The starting design is a helical minibinder of 65 residues: SMTEKEIETMIRVKAYLLWLKLKNGGMTLKEIDEEADRIMASEKKQEETLEKAKEMPPEMTNPFR

Its target is a CREG-like beta-barrel domain-containing protein from Hyphomicrobiales: MTADNPAGKDEDFDALKVSHDLIANAATATLATLSAGDGAPFASLVTVAPGTGSGPVLLLSTLARHTRNIAADARASLLFAGTGDGAEDPLMAARITVVGEIVADPAPALREVFLAHHPEAASYAGFSDFAIYRLVPKSAHLVAGFGRIVDVDPGELFD

All structures and outcomes described here are computed predictions, not measurements.

On the binder's first helix, E4 forms salt bridges with target R65 and R68, I7 rests against target R68, and M10 and I11 cover target L63. Binder K14 pairs with target D129 and joins L18, along with L29, I32 and D33 of the second helix, around the ring of target F127. D33 also hydrogen-bonds to target S128. On the binder's fourth helix, P63 meets target Y124 and F130, while F64 lies against target L63, F127, D129 and F130. This is the first working design, and all changes are to the binder.

Trial 1. Does the variant with M to S at position 10 and L to F at position 18 show enhanced predicted affinity over the working design?

Prediction: No, greatly diminished. Serine hardly reaches target L63, which methionine covered, while phenylalanine keeps target F127 and adds S123 and Y124. Lost hydrophobic cover or an awkwardly bulky ring could be responsible.

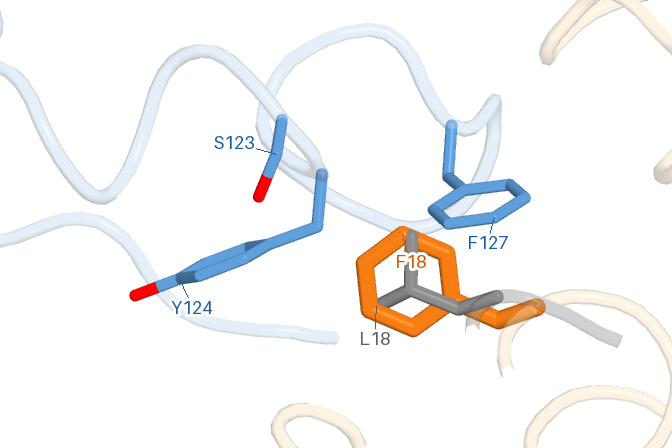
L to F at position 18 beside target S123, Y124 and F127, with the old side chain gray, the new one orange and target residues blue. The close-ups each come from a single predicted structure, whose polar contacts are dashed; some don't hold up in repeat predictions, and the text doesn't count them.

Trial 2. Suppose L to V at position 29 and D to S at position 33 are present. Is a poorer binder expected?

Prediction: Yes, a much poorer one. Valine keeps target F127 but gives up Y124 and G126. Serine loses aspartate's hydrogen bonds to target S128, which may help anchor the second helix. Binder K14 and L18 also slip off F127, and E4 loses its bridge to target R65.

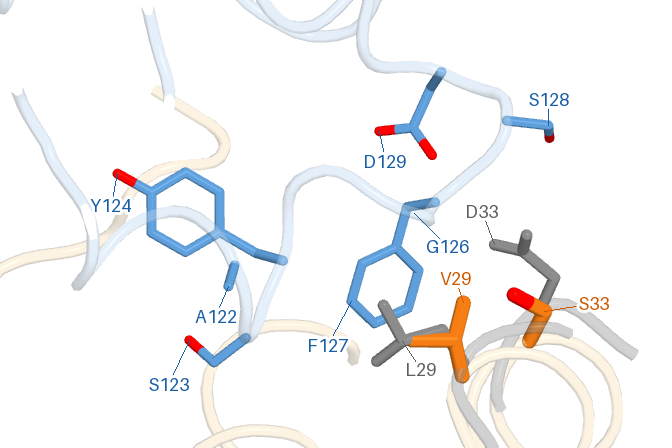
L to V at position 29 and D to S at position 33, with target Y124, G126, F127 and S128.

Trial 3. Is the variant with I to V at position 11, K to E at position 14 and L to I at position 18 predicted to be the better binder?

Prediction: No, far worse. It cannot be placed reliably, so its contacts are unknown. The original residues touch target L63 and F127, and replacing lysine with glutamate plausibly turns attraction to target D129 into repulsion.

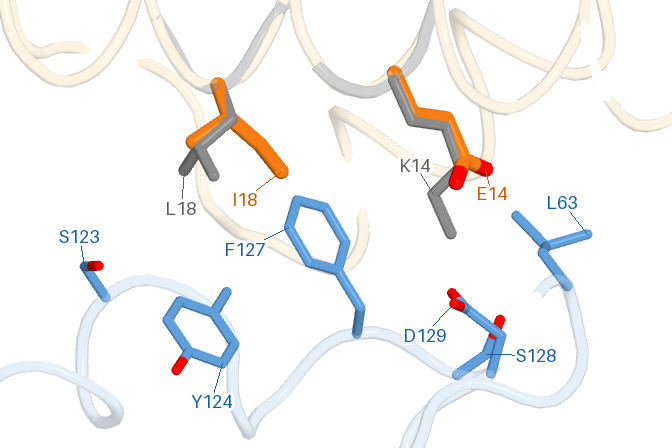
K to E at position 14 and L to I at position 18, overlaid on the working design's pose near target F127 and D129.

Trial 4. What happens to binding when the binder carries I to R at position 7 and L to Y at position 22?

Prediction: Binding probably deteriorates sharply. No dependable pose emerges. Arginine would bring a positive charge beside target R68, where isoleucine packs, and tyrosine adds bulk where leucine only grazes target S123. Either might disturb the fit.

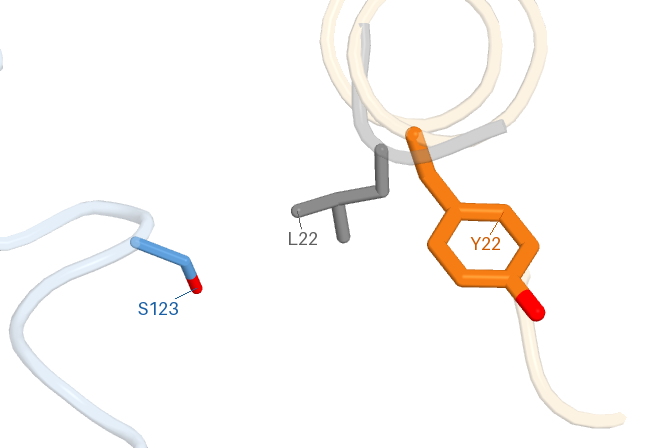
L to Y at position 22, overlaid on the working design's pose near target S123.

Trial 5. Would L to K at position 18, L to Y at position 29 and R to G at position 65 be a step backward?

Prediction: Yes, modelled binding worsens greatly, and the pose is uncertain. Both leucines pack against target F127, so a charge and a larger ring may spoil that hydrophobic cluster. The binder's terminal R65 has only glancing contact with target A64 and H66 to lose.

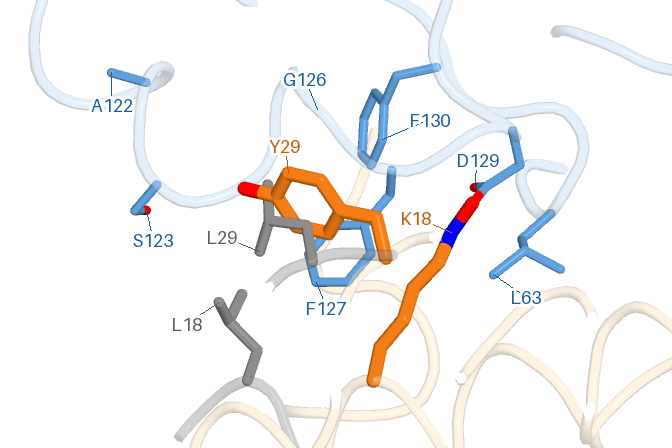
L to Y at position 29 and L to K at position 18, with target S123, G126 and F127.

Trial 6. Are I to L at position 32, D to S at position 33 and P to H at position 63 together deleterious to predicted binding?

Prediction: Yes, severely. Leucine still meets target F127, but serine again forfeits the hydrogen bonds to target S128, and histidine keeps target Y124 without F130. Binder K14 also parts from F127, and F64 from target D129. The damage may be spread over several sites.

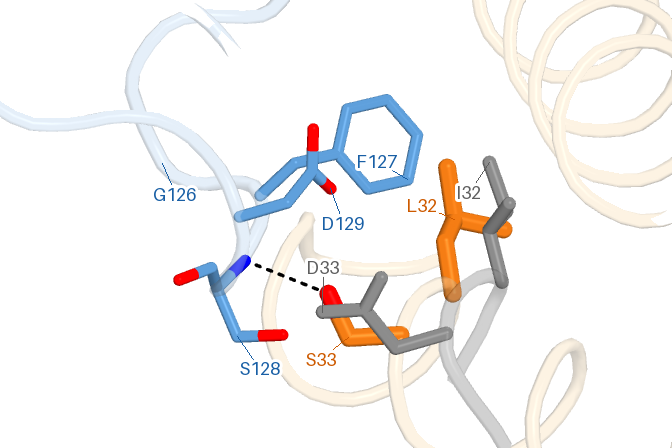
D to S at position 33 and I to L at position 32, with target F127, S128 and D129.

Trial 7. Does the variant with T to I at position 9 and L to F at position 17 show enhanced predicted affinity?

Prediction: Yes, enhanced. Neither first-helix position makes lasting contact with the target before or after, although binder I7 now reaches target L63. The new side chains may adjust how the helix sits, but their own contacts do not explain the gain. Both changes enter the working design.

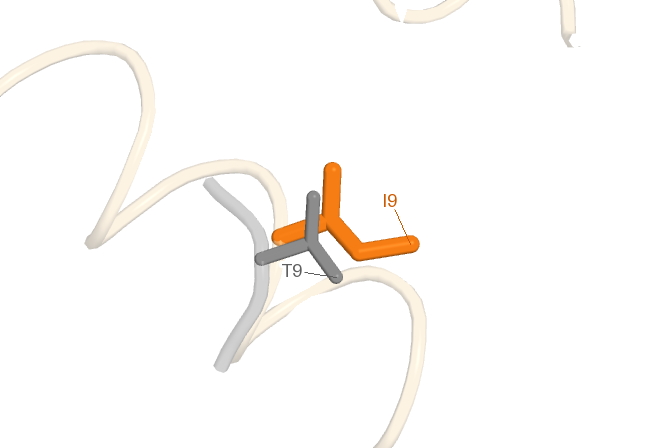
T to I at position 9, with no target residue near enough to be drawn.

Trial 8. Suppose L to T at position 22 and F to K at position 64 are present. Is a poorer binder expected?

Prediction: Yes, a far poorer one, with no trustworthy pose. In the working design, F64 packs against target F127, D129 and F130 and shares a backbone hydrogen bond with target A64. Flexible, charged lysine is probably ill suited to this aromatic patch. Binder L22 only brushes target S123, though its change may contribute.

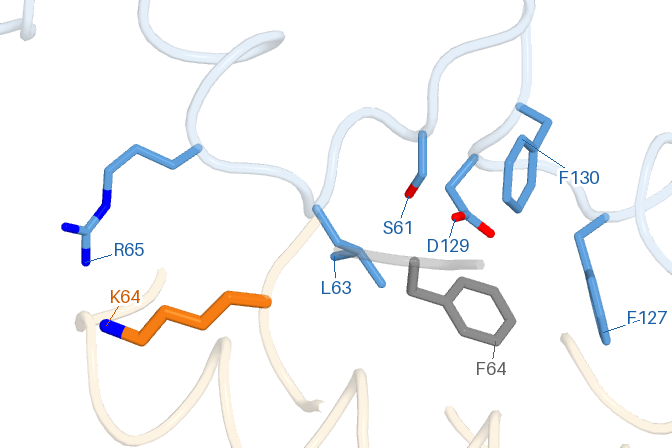
F to K at position 64, overlaid on the working design's pose near target F127, D129 and F130.

Trial 9. Is the variant with I to F at position 7, L to Y at position 29 and R to N at position 65 predicted to be the better binder?

Prediction: No, much worse. Positions 7 and 65 keep their contacts. Tyrosine hydrogen-bonds to the backbone of target A122 and S123 and packs against S123 in place of Y124. These contacts do not clearly explain so large a decline, but they show that extra hydrogen bonds guarantee no gain.

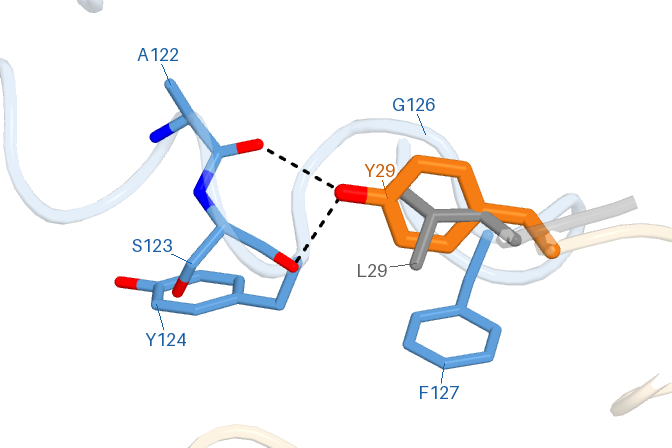
L to Y at position 29, with target A122, S123, Y124 and F127.

Trial 10. What happens to binding with L to A at position 18, D to N at position 33 and P to E at position 63?

Prediction: Binding probably deteriorates badly. Alanine still touches target F127 and adds S123, while asparagine retains only the backbone hydrogen bond to target S128. Glutamate hydrogen-bonds to target T47 and Y124 but leaves F130. Binder L29 also loses target Y124, and F64 loses target D129. The new contacts apparently fail to repay these losses.

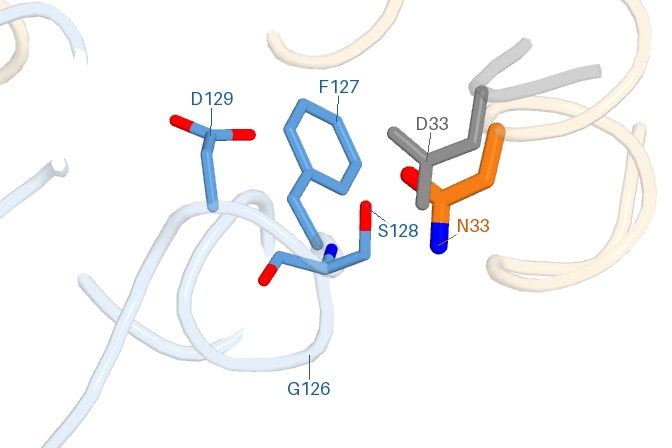
D to N at position 33, with target F127, S128 and D129.

Trial 11. Would E to Q at position 4, I to E at position 7 and L to V at position 29 be a step backward?

Prediction: Yes, computed binding worsens greatly. Neutral glutamine loses the salt bridges to target R65 and R68, and the new glutamate pairs only with R68, giving up isoleucine's packing on target L63. Valine loses target Y124, and binder F64 its backbone bond to target A64. Moving the negative charge along the helix may be a poor trade.

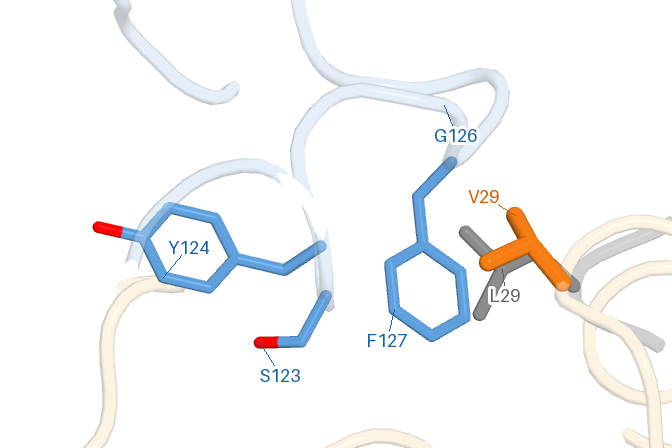
L to V at position 29, with target Y124, G126 and F127.

Trial 12. Are D to F at position 33 and F to I at position 64 deleterious to predicted binding?

Prediction: Yes, strongly, and the variant's placement is unreliable. Phenylalanine's side chain cannot hydrogen-bond to target S128 as aspartate's can, and isoleucine offers no flat ring to target F127 and F130. Either loss could matter.

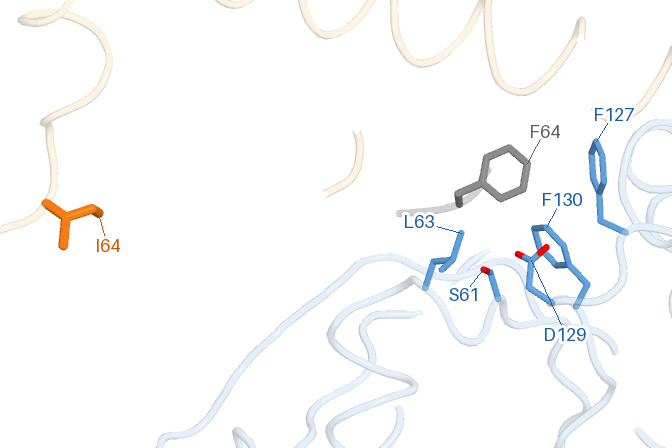
F to I at position 64, overlaid on the working design's pose near target F127 and F130.

Trial 13. Does the variant with M to L at position 10 and L to V at position 29 show enhanced predicted affinity?

Prediction: No, comparable. Leucine covers target L63 as methionine does, and valine holds target G126 and F127 without Y124. Valine thus seems tolerable, which suggests that its companion changes drive the declines in trials 2 and 11. Neither change is kept.

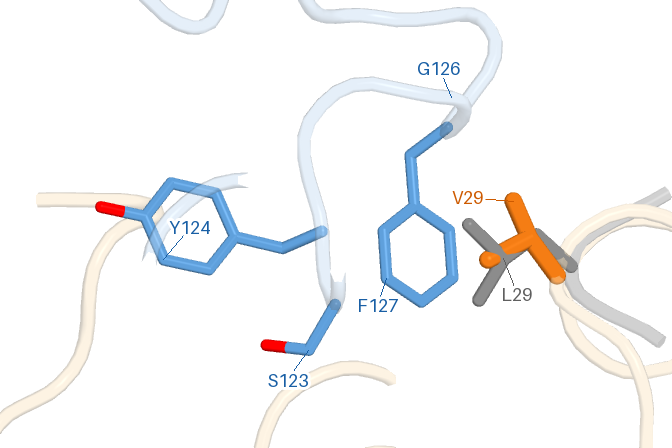
L to V at position 29, with target S123, Y124, G126 and F127.

Trial 14. Suppose I to L at position 7, L to S at position 22 and F to L at position 64 are present. Is a poorer binder expected?

Prediction: Yes, a much poorer one. Position 7 keeps its partners, and serine loses a faint contact with target S123. Leucine at 64 retains target F127 and F130 but loses D129 and the backbone bond to A64, while binder P63 comes away from F130. Hydrophobicity alone may not suffice at position 64.

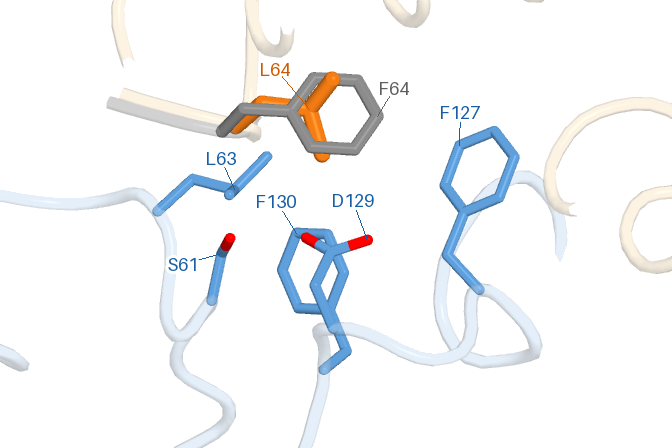
F to L at position 64, with target F127, D129 and F130.

Trial 15. Is the variant with L to A at position 29 and D to A at position 33 predicted to be the better binder?

Prediction: No, far worse. It finds no convincing pose. Two methyl groups presumably cannot replace the second helix's packing around target F127 and its hydrogen bonds to target S128.

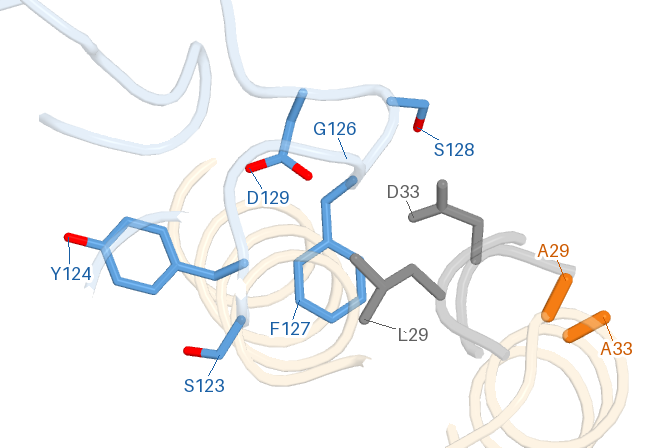
D to A at position 33 and L to A at position 29, overlaid on the working design's pose near target Y124, F127 and S128.

Trial 16. What happens to binding with K to G at position 45, E to A at position 59 and P to I at position 63?

Prediction: Binding probably improves. Positions 45 and 59, on the third and fourth helices, have no persistent target contact either way. Isoleucine keeps both of proline's partners, target Y124 and F130, unlike histidine or glutamate earlier. Its branched hydrocarbon may suit those rings, but the credit cannot be assigned to one change. All three enter the working design.

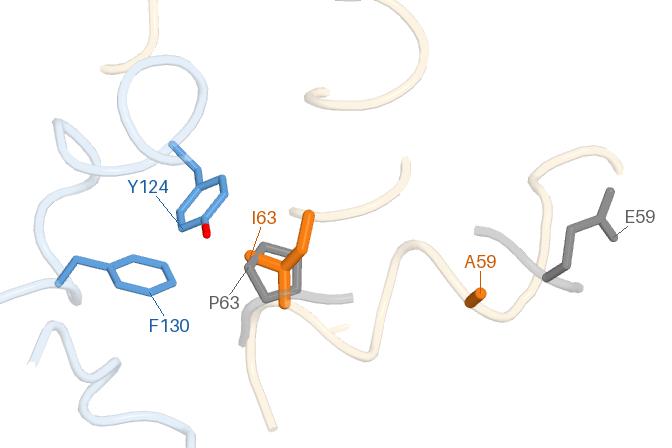
P to I at position 63 and E to A at position 59, with target Y124 and F130.

Trial 17. Would K to I at position 14, L to I at position 29 and F to Y at position 64 be a step backward?

Prediction: Yes, modelled binding worsens sharply. Position 14 still touches target F127 but loses its salt bridge to D129, and position 29 loses target S123 and Y124, which binder L18 picks up. Tyrosine keeps target F130 but trades F127 and D129 for S61 and L63. The missing charge pair and the shifted ring are both plausible causes.

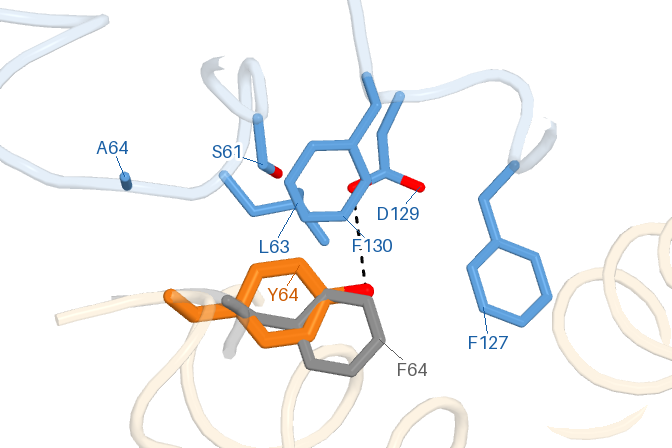
F to Y at position 64, with target S61, L63, F127 and F130.

The best design overall comes from trial 16 and is predicted to bind far better than the start. It carries I9, F17, G45, A59 and I63: SMTEKEIEIMIRVKAYFLWLKLKNGGMTLKEIDEEADRIMASEKGQEETLEKAKEMPPAMTNIFR

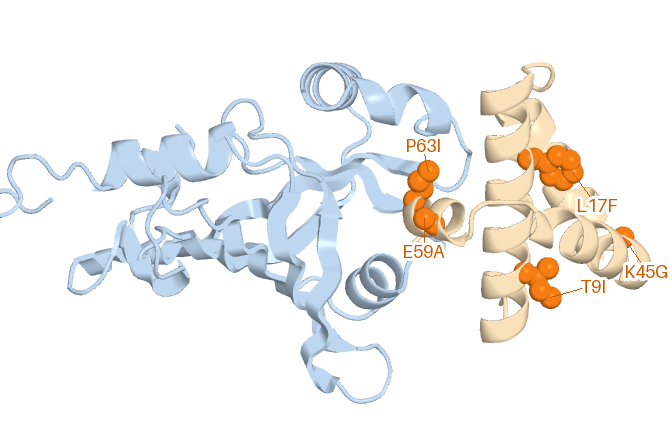
The final complex, with the target pale blue, the binder pale orange and side chains that differ from the start as orange spheres.

The predictions favor a binder that surrounds target F127 with aliphatic side chains at positions 18, 29 and 32 and covers target L63 with hydrophobic ones at 7, 10 and 11. They favor isoleucine at 63 against target Y124 and F130, and phenylalanine at 64 against target F127 and F130. Around this packing, the preferred polar residues are glutamate at 4 for target R65 and R68, lysine at 14 for target D129, and aspartate at 33 for target S128, despite the like charge of D129 nearby. Positions outside the interface also deserve attention, as 9 and 17 show.

Because every trial combines changes, the warnings about single positions are inferences. The predictions disfavor designs that remove those salt bridges, replace D33 or F64, put charges at 7, 18 or 63, or place tyrosine or alanine at 29.